Designing an antibody Fv against YojE

The target is YojE, a protein from Bacillales; the sequence used here may be a single domain of it. The binding site is mostly helical, with a short stretch of loop, and mixes glutamates with lysines and hydrophobic side chains.

Target sequence: MEKENVNYQQLLEEYRSIWNNRLLTAKDQTSEETLIQAIKRELLDENSHPRIRKDKYEKFYSAVKRVTASQISNESKVKFIEMHIEMMEEIS

Starting design: VH: QVQLLESGAVLARPGTSVKISCKASGFIFNPLPMHWVKQRPGQGLEWIGGNLNLLGVTMYDPKFQGRVTITADTSTSTVFMELSSLRSEDTAVYYCARVYVTGRAYWGQGTLVTVSS VL: DIQMTQSPSSLSASVGDRVTITCKASQDISSFLSWYQQKPEKAPKSLIYYAKKLADGVPSRFSGSGSGTDYTLTISSLQPEDFATYYCLQTYNYPYTFGGGTKVEIK

The predicted pose of the binder on its target:
């Protein structure tokens, strides 16, 4: 039996559930693009007032802890962590 | 600023093993993720496998499964690839590469492994 | 496994020409396709990632396009330093797979 591959629509739904953000919408974007931008906004703490924003390393630690504690598959956990690692390097 | 530095060229006999290294520096996260890519003389690029993240997950192309082992040592920021039961077709340049999910990548300089009798 | 069919395997062109190279995936790879340039005796170098994003330090004459299964690398005005072999890579799913390469030669 072939191992189940993770698709990005499923990842986006898992992200919505883990981050409790059911209203995260794709504005003429693919599920992949929506997920990538959501991760970026979260790591930069963009929904917080600029004076009280948490730094990206604190946000990264929290994201990894949240993902690893969740009930999603190990394949999804790997994908989320890989995407967060890449985004941290990009926004640095 | 970022650097991937591979170990030196190796001359080996068939049937033996080789272990080569790749040290990462300048990244926020060292040494992972890290991938290994093979290139035979005059041939294309071939993905061998990778050590993907802090969860310790390693993936291999089925063609190499059972003969290759990719490991990491976080304390020295180094990733290793060991290839066993060497054959003449294993003669190649082996690149380490930091390959992100989007395909953004940084490459080591390559390690030539020569297998001859 | 996802098969990447890269074409052509080689091409000859003159300085100033527009060059296109294609990669076709055996399934939808959702823009998780990247392009690398490799000169003889050198490591590959990133050109394009996520189908269309230009890597740092890469000249604007390089561009990527496509979606789904069909992707294209374009060099808008070929320069002498663009003699190289070009590879695509899909990073949608493991195992990661390269295209077979395209050797670009100047006439």
């Amino acid at each position: 039996m072939e191992k189940e591959n993770v698709n990005y629509q499923q990842l986006l739904e898992e992200y919505r559930s883990i981050w409790n953000n059911r209203l995260l919408t794709a504005k003429d974007q693919t599920s992949e693009e929506t997920l990538i931008q959501a991760i970026k906004r979260e790591l930069l703490d963009e929904n917080s007032h600029p004076r009280i924003r948490k730094d990206k390393y604190e946000k990264f630690y929290s994201a990894v802890k949240r993902v690893t504690a969740s009930q999603i598959s190990n394949e999804s956990k790997v994908k989320f962590i890989e995407m967060h690692i890449e985004m941290m390097e990009e926004i640095s | 600023q970022v650097q991937l530095l591979e170990s030196g060229a190796v001359l080996a006999r068939p049937g033996t093993s080789v272990k080569i290294s790749c040290k990462a520096s300048g990244f926020i996260f060292n040494p992972l993720p890290m991938h290994w890519v093979k290139q035979r003389p005059g041939q294309g690029l071939e993905w061998i496998g990778g050590n993907l993240n802090l969860l310790g997950v390693t993936m291999y192309d089925p063609k190499f499964q059972g003969r290759v082992t990719i490991t990491a040592d976080t304390s020295t920021s180094t990733v290793f690839m060991e290839l066993s039961s060497l054959r003449s077709e294993d003669t190649a340049v082996y690149y380490c590469a930091r390959v992100y999910v989007t395909g953004r990548a940084y490459w080591g300089q390559g390690t030539l492994v020569t297998v001859s009798s | 496994d996802i098969q990447m069919t890269q074409s052509p395997s080689s091409l000859s062109a003159s300085v100033g020409d527009r060059v296109t190279i294609t990669c076709k995936a055996s399934q939808d790879i959702s823009s998780f396709l990247s392009w690398y340039q490799q000169k003889p005796e050198k490591a590959p170098k990133s050109l394009i990632y996520y189908a269309k994003k230009l890597a740092d330090g890469v000249p604007s004459r390089f561009s990527g396009s496509g979606s789904g299964t069909d992707y294209t690398l374009t060099i808008s005005s070929l320069q002498p330093e663009d003699f190289a072999t070009y590879y695509c890579l899909q990073t949608y799913n493991y195992p990661y797979t390269f295209g077979g390469g395209t050797k670009v030669e100047i006439k």

Every structure and binding outcome described here is a computer prediction, not a measurement. Binder residues are marked heavy or light, and numbering runs sequentially along each chain shown.

1. Would heavy Tyr100Leu likely compromise the binder's hold on the target? Prediction: Yes, likely severely. In CDR-H3, heavy Tyr100 lies against target Glu86 and Glu89. With leucine, no reliable bound arrangement emerges, perhaps because a branched side chain cannot replace the broad, flat ring resting on those glutamates.

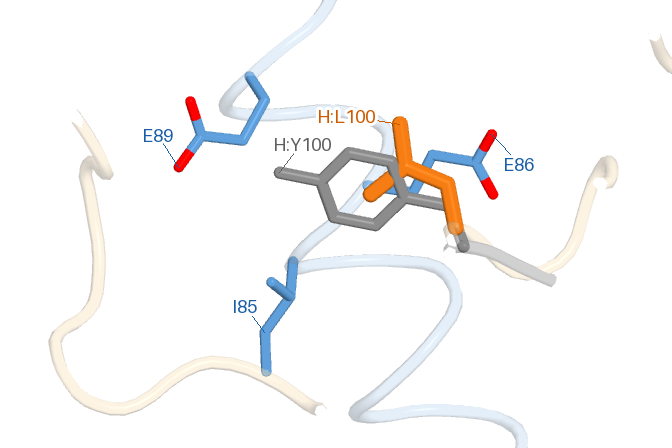
Heavy Tyr100Leu is overlaid on the earlier pose, with the old side chain gray, the new one orange, and target Ile85, Glu86 and Glu89 blue. In every panel, a dashed line is a polar contact in that particular model; the text follows the consensus of the predictions, so the two can differ.

2. Light Phe32Arg: keep or toss, binding-wise? Prediction: Toss; modelled binding worsens greatly. This CDR-L1 phenylalanine rests against target Tyr8 and Glu32, whereas the arginine variant cannot be placed with confidence. A charge complementary to the glutamate seems a poor trade for aromatic packing.

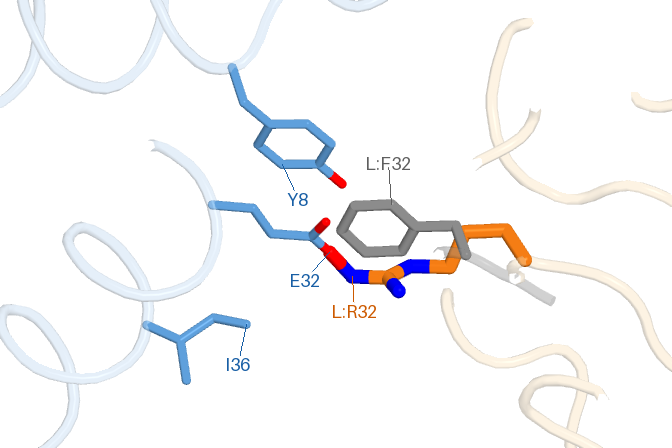
Light Phe32Arg is shown with target Tyr8, Glu32 and Ile36.

3. Is the variant combining heavy Arg98Asn, Tyr100Phe and Val101Ile with light Ser30Tyr worse at binding than the best design so far? Prediction: Yes, far worse. Beforehand, heavy Arg98 forms a salt bridge with target Glu89, heavy Tyr100 and Val101 both engage target Glu86, and light Ser30 hydrogen-bonds to target Glu32. The variant has no dependable pose. Losing the charge may matter, but no single replacement can be blamed.

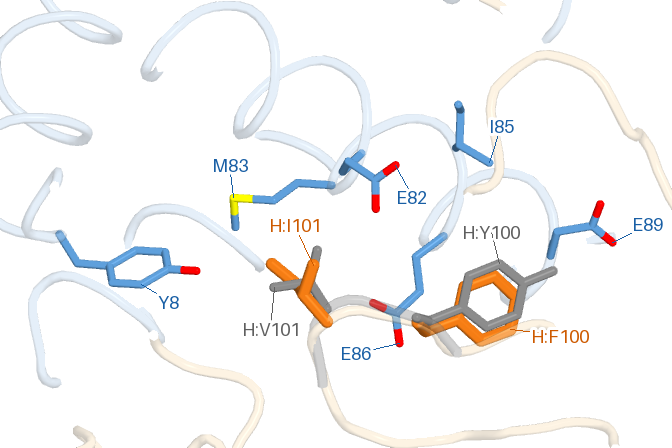
Heavy Val101Ile and Tyr100Phe are overlaid on the earlier pose near target Glu82, Met83, Glu86 and Glu89.

4. How do heavy Tyr100Val, Val101Tyr, Thr102Ser and Arg104Tyr together affect this binder? Prediction: It probably underperforms the best design so far by a wide margin. All four original CDR-H3 residues touch target Glu86, though heavy Arg104 only grazes it, and heavy Val101 and Thr102 hydrogen-bond to it. No convincing complex is found afterwards, possibly because the combined changes distort the loop around that glutamate.

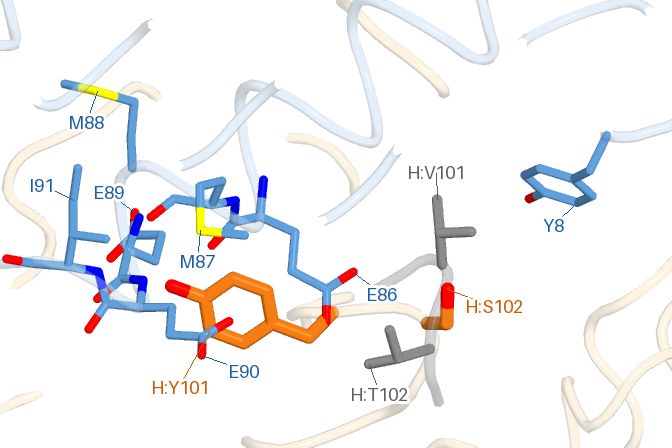
Heavy Val101Tyr and Thr102Ser are overlaid on the earlier pose near target Tyr8, Glu86, Glu89 and Glu90.

5. Would heavy Thr102His tighten or loosen the grip on the target? Prediction: Loosen it greatly. Heavy Thr102 hydrogen-bonds to target Glu86 through both backbone and side chain. Histidine leaves the pose uncertain; its bulkier ring probably cannot reproduce the hydroxyl's compact bonding geometry.

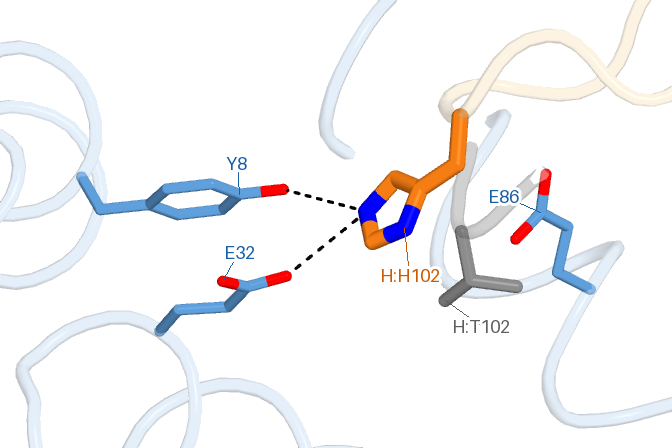
Heavy Thr102His is shown with target Tyr8, Glu32 and Glu86.

6. If heavy Phe27Leu were made, would you call the result a stronger or weaker binder? Prediction: Much weaker. This CDR-H1 phenylalanine only brushes target Glu89, yet the variant lacks a reliable pose. Target contacts do not explain the loss; the ring may instead support the shape of its own loop.

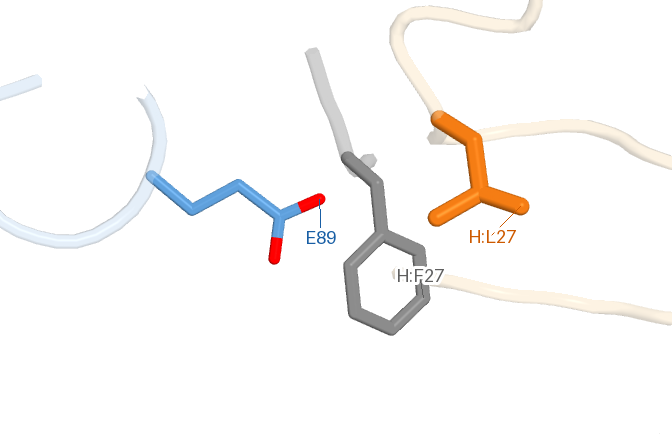
Heavy Phe27Leu is shown with target Glu89.

7. Would heavy Pro33Leu likely compromise the binder's hold? Prediction: Unlikely; the hold would probably tighten. The CDR-H1 proline scarcely reaches target Ile85, while leucine settles against both Ile85 and Glu82, suggesting that a longer nonpolar side chain fills unused space. Heavy Leu32 also gains contact with target Ile85, and heavy Tyr100 gains a hydrogen bond to target Glu89 as the heavy Ile28 backbone loses one. The replacement is carried forward.

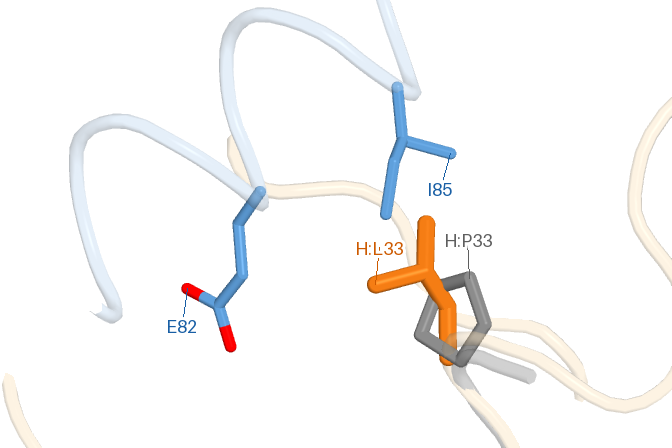
Heavy Pro33Leu is shown with target Glu82 and Ile85.

8. Light Phe32Trp: keep or toss, binding-wise? Prediction: Toss; computed binding worsens. Tryptophan retains the contacts with target Tyr8 and Glu32 and also reaches Ile36, so lost contacts do not account for the decline. The larger ring may fit less comfortably in a space that suits phenylalanine.

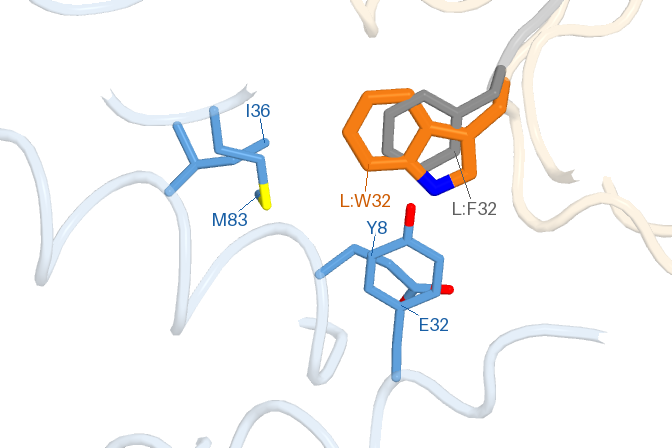
Light Phe32Trp is shown with target Tyr8, Glu32, Ile36 and Met83.

9. Is the heavy Ile28Tyr variant worse at binding than the best design so far? Prediction: Yes, it is worse. The CDR-H1 isoleucine leans on target Glu89, whereas tyrosine meets target Tyr57 instead. The new aromatic contact apparently fails to compensate for the one given up.

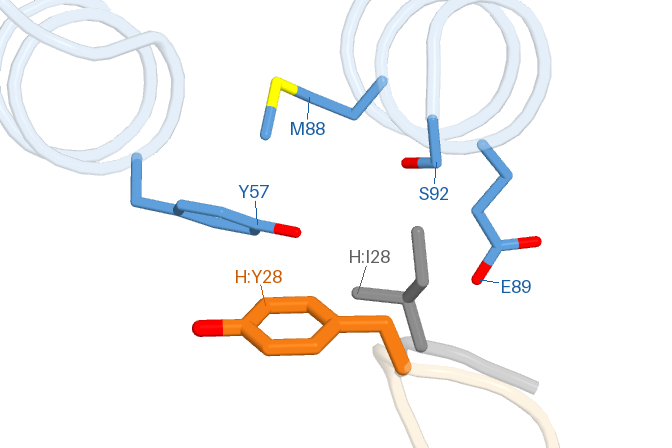
Heavy Ile28Tyr is shown with target Tyr57, Met88, Glu89 and Ser92.

10. How does light Ser31Asn affect this binder? Prediction: It probably matches the best design so far. Neither side chain makes lasting contact with the target from this CDR-L1 position, which plausibly explains why exchanging small polar residues matters little. Serine stays.

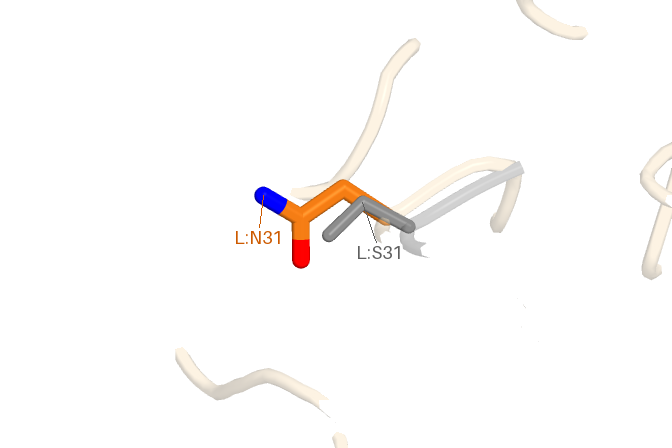
Light Ser31Asn is shown with no target residue near enough to draw.

11. Would heavy Leu33Glu tighten or loosen the grip? Prediction: Loosen it sharply. Leucine sits against target Glu82 and Ile85, and with glutamate there is no trustworthy pose. The replacement probably sacrifices nonpolar packing while bringing two negative charges together.

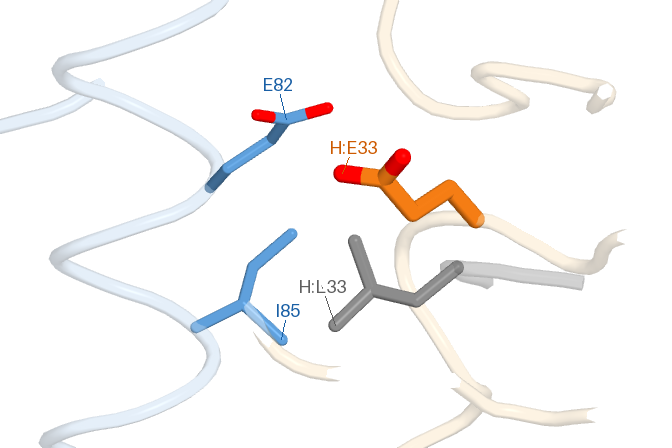
Heavy Leu33Glu is overlaid on the earlier pose beside target Glu82 and Ile85.

12. With heavy Tyr100His, would you call the result a stronger or weaker binder? Prediction: Weaker. Histidine preserves the packing against target Glu86 and Glu89 and the hydrogen bond to Glu89, but heavy Phe29 loses both its packing and its backbone hydrogen bond there. The smaller ring seems to do tyrosine's local job while supporting the neighbouring loop less well.

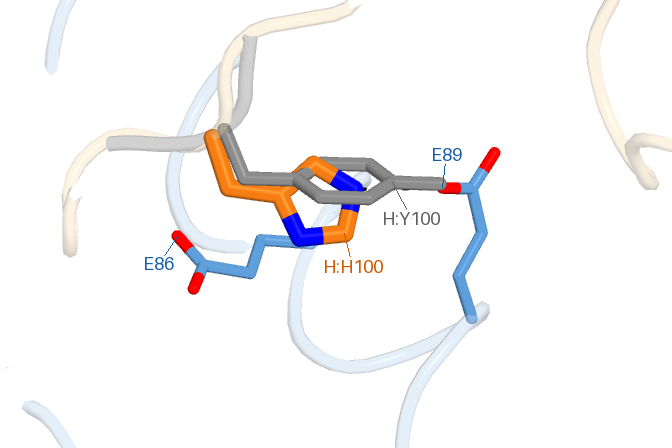
Heavy Tyr100His is shown with target Glu86 and Glu89.

13. Would heavy Tyr100Arg likely compromise the binder's hold? Prediction: Yes, likely severely. Tyrosine's partners, target Glu86 and Glu89, are both acidic, yet arginine yields no dependable complex. Alongside the leucine and histidine results, this suggests that a flat ring able to hydrogen-bond matters more here than opposite charge.

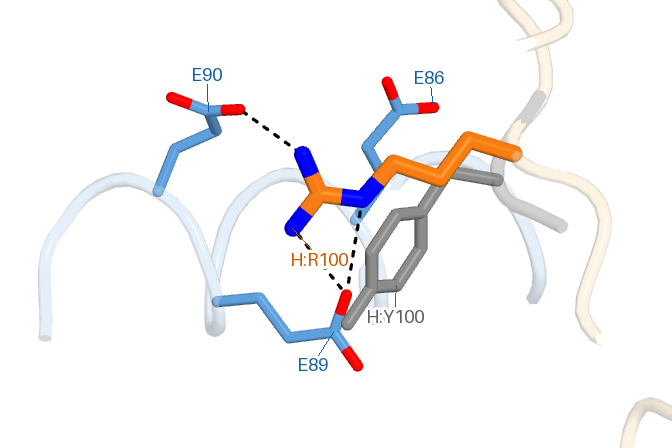
Heavy Tyr100Arg is shown with target Glu86, Glu89 and Glu90.

14. Light Tyr92Asp: keep or toss, binding-wise? Prediction: Toss; binding is expected to worsen. This CDR-L3 position keeps its backbone hydrogen bond to target Lys79 but loses its packing against target Tyr8. Light Ser30 now touches that tyrosine, and heavy Ile28 regains its backbone bond to target Glu89, but these gains apparently cannot offset the missing ring.

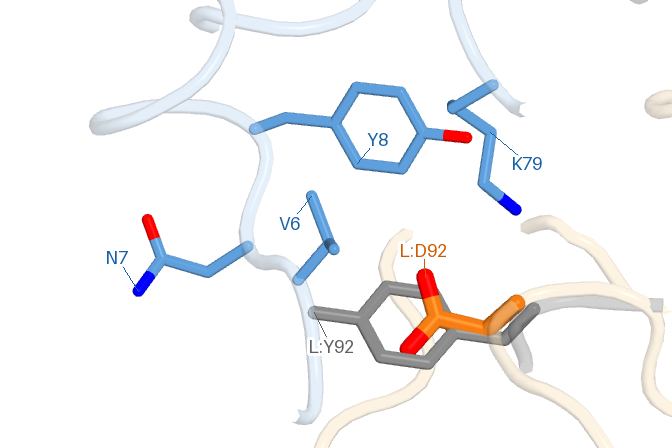
Light Tyr92Asp is shown with target Val6, Asn7, Tyr8 and Lys79.

15. Is the light Tyr94Ser variant worse at binding than the best design so far? Prediction: Yes, far worse. The CDR-L3 tyrosine rests on target Glu82 and hydrogen-bonds to it; serine bonds to target Glu75 instead. The binder shifts, and despite new contacts elsewhere, heavy Phe29 lets go of target Glu89 and heavy Leu33 of target Ile85. Tyrosine's reach may therefore help position both chains.

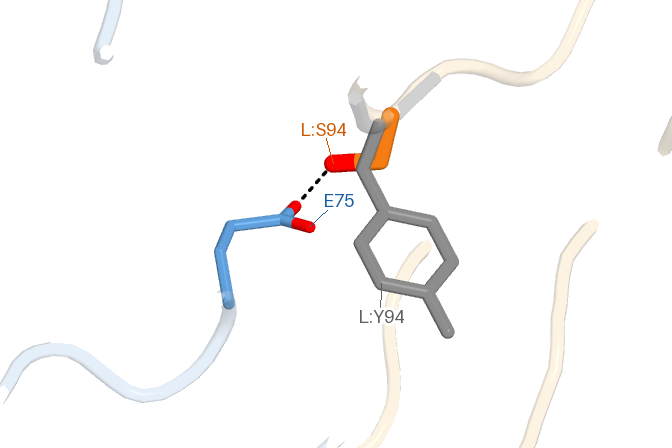
Light Tyr94Ser is shown near target Glu75, with the old binder overlaid on the new pose.

16. How does light Ser30Gly affect this binder? Prediction: It probably outperforms the best design so far. By this stage the CDR-L1 serine only grazes target Glu32, as does glycine. The gains lie elsewhere: the heavy Ile28 backbone hydrogen-bonds to target Glu89, heavy Asn51 bonds to target Glu82, and light Tyr50 meets target Ile36. Glycine's small size or flexibility may let the binder settle more favorably. The replacement is carried forward.

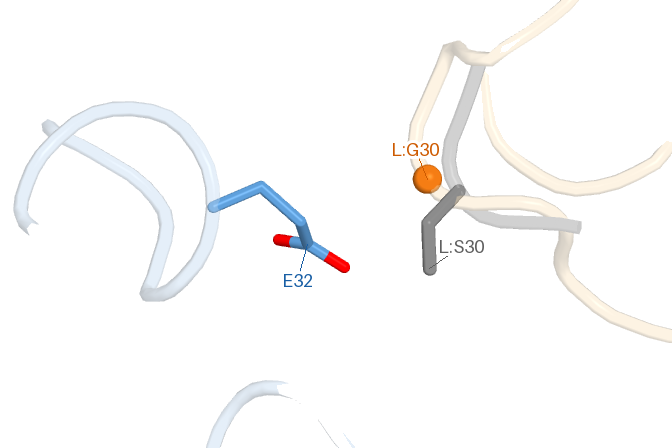
Light Ser30Gly is shown with target Glu32.

17. Would heavy Pro31Leu, Leu32Asn, Asn53Ser and Val99Ile together tighten or loosen the grip? Prediction: Tighten it. Heavy Leu31 lies against target Phe60 and Ile85, where proline has no lasting contact. Heavy Asn32 only skims target Ile85 and Glu89, heavy Ser53 gives up target Ile81, and heavy Ile99 just reaches target Glu82. The pose shifts, bringing CDR-H2 onto target Asn74, Val78 and Ile81, while heavy Ile28 leaves target Glu89 and heavy Phe29 leaves target Phe60. Better hydrophobic packing is a plausible cause, though no replacement is tested alone. All four are carried forward.

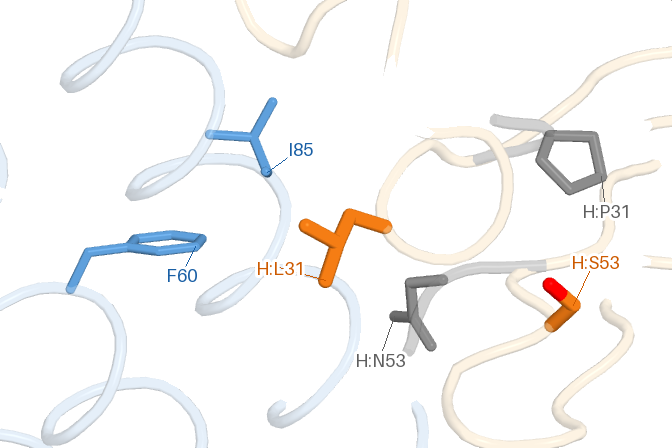
Heavy Pro31Leu and Asn53Ser are shown with target Phe60 and Ile85, with the old binder overlaid on the new pose.

18. If light Phe32Arg were made in this updated design, would you call the result a stronger or weaker binder? Prediction: Much weaker. Arginine now forms a salt bridge with target Glu32, but the ring's packing against target Tyr8 and Glu32 disappears, as do the backbone bonds from heavy Val101 and Thr102 to target Glu86. These losses seem to outweigh the bridge, some new heavy-chain packing, and relief of the like-charge approach between light Asp28 and target Glu32.

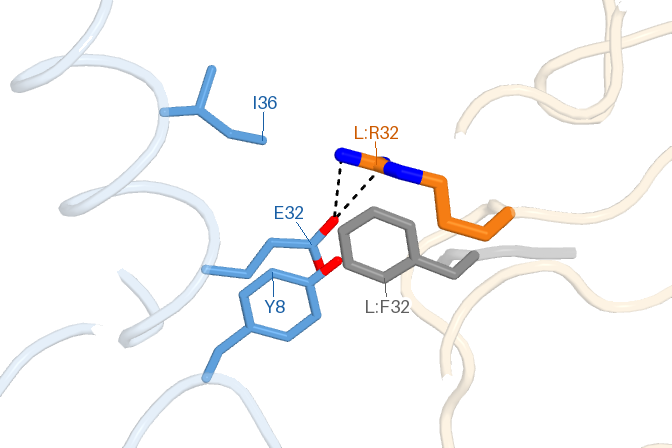
Light Phe32Arg is shown beside target Tyr8, Glu32 and Ile36.

The overall best design comes from trial 17 and is predicted to bind far better than the start, with a confidently modelled interface. It carries heavy Pro31Leu, Leu32Asn, Pro33Leu, Asn53Ser and Val99Ile, plus light Ser30Gly.

Final design: VH: QVQLLESGAVLARPGTSVKISCKASGFIFNLNLMHWVKQRPGQGLEWIGGNLSLLGVTMYDPKFQGRVTITADTSTSTVFMELSSLRSEDTAVYYCARIYVTGRAYWGQGTLVTVSS VL: DIQMTQSPSSLSASVGDRVTITCKASQDIGSFLSWYQQKPEKAPKSLIYYAKKLADGVPSRFSGSGSGTDYTLTISSLQPEDFATYYCLQTYNYPYTFGGGTKVEIK

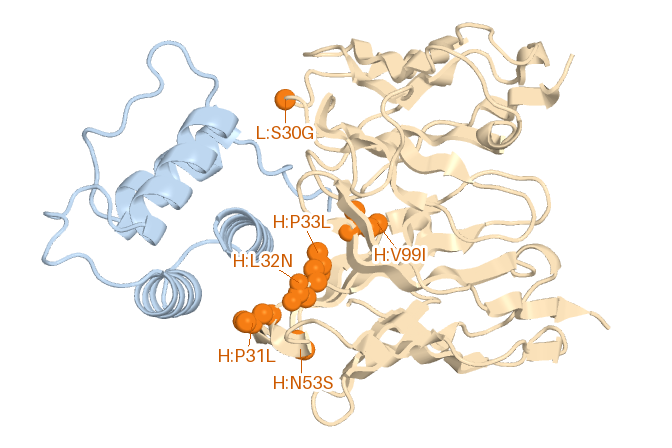
The final complex shows the target in pale blue and the binder in pale orange, with side chains that differ from the start as orange spheres.

Against YojE, the predictions favor nonpolar side chains over target Phe60, Val78, Ile81 and Ile85, supplied by heavy Leu33, heavy Leu31 and the aliphatic residues of CDR-H2; of these, only heavy Leu33 is tested alone. Along the acidic stretch, they favor the ring of heavy Tyr100 across target Glu86 and Glu89, and compact hydrogen bonding to Glu86 from heavy Thr102 and the heavy Val101 backbone. In the final model, heavy Arg98 and Arg104 add salt bridges to target Glu82 and Glu89, respectively.

On the light chain, the predictions favor Phe32 and Tyr92 against target Tyr8, tyrosine at position 94 and glycine at position 30. They disfavor a negative charge at heavy position 33, a larger ring at light position 32, leucine in place of heavy Phe27, tyrosine at heavy position 28, and trading an interface ring for arginine merely because a glutamate lies nearby.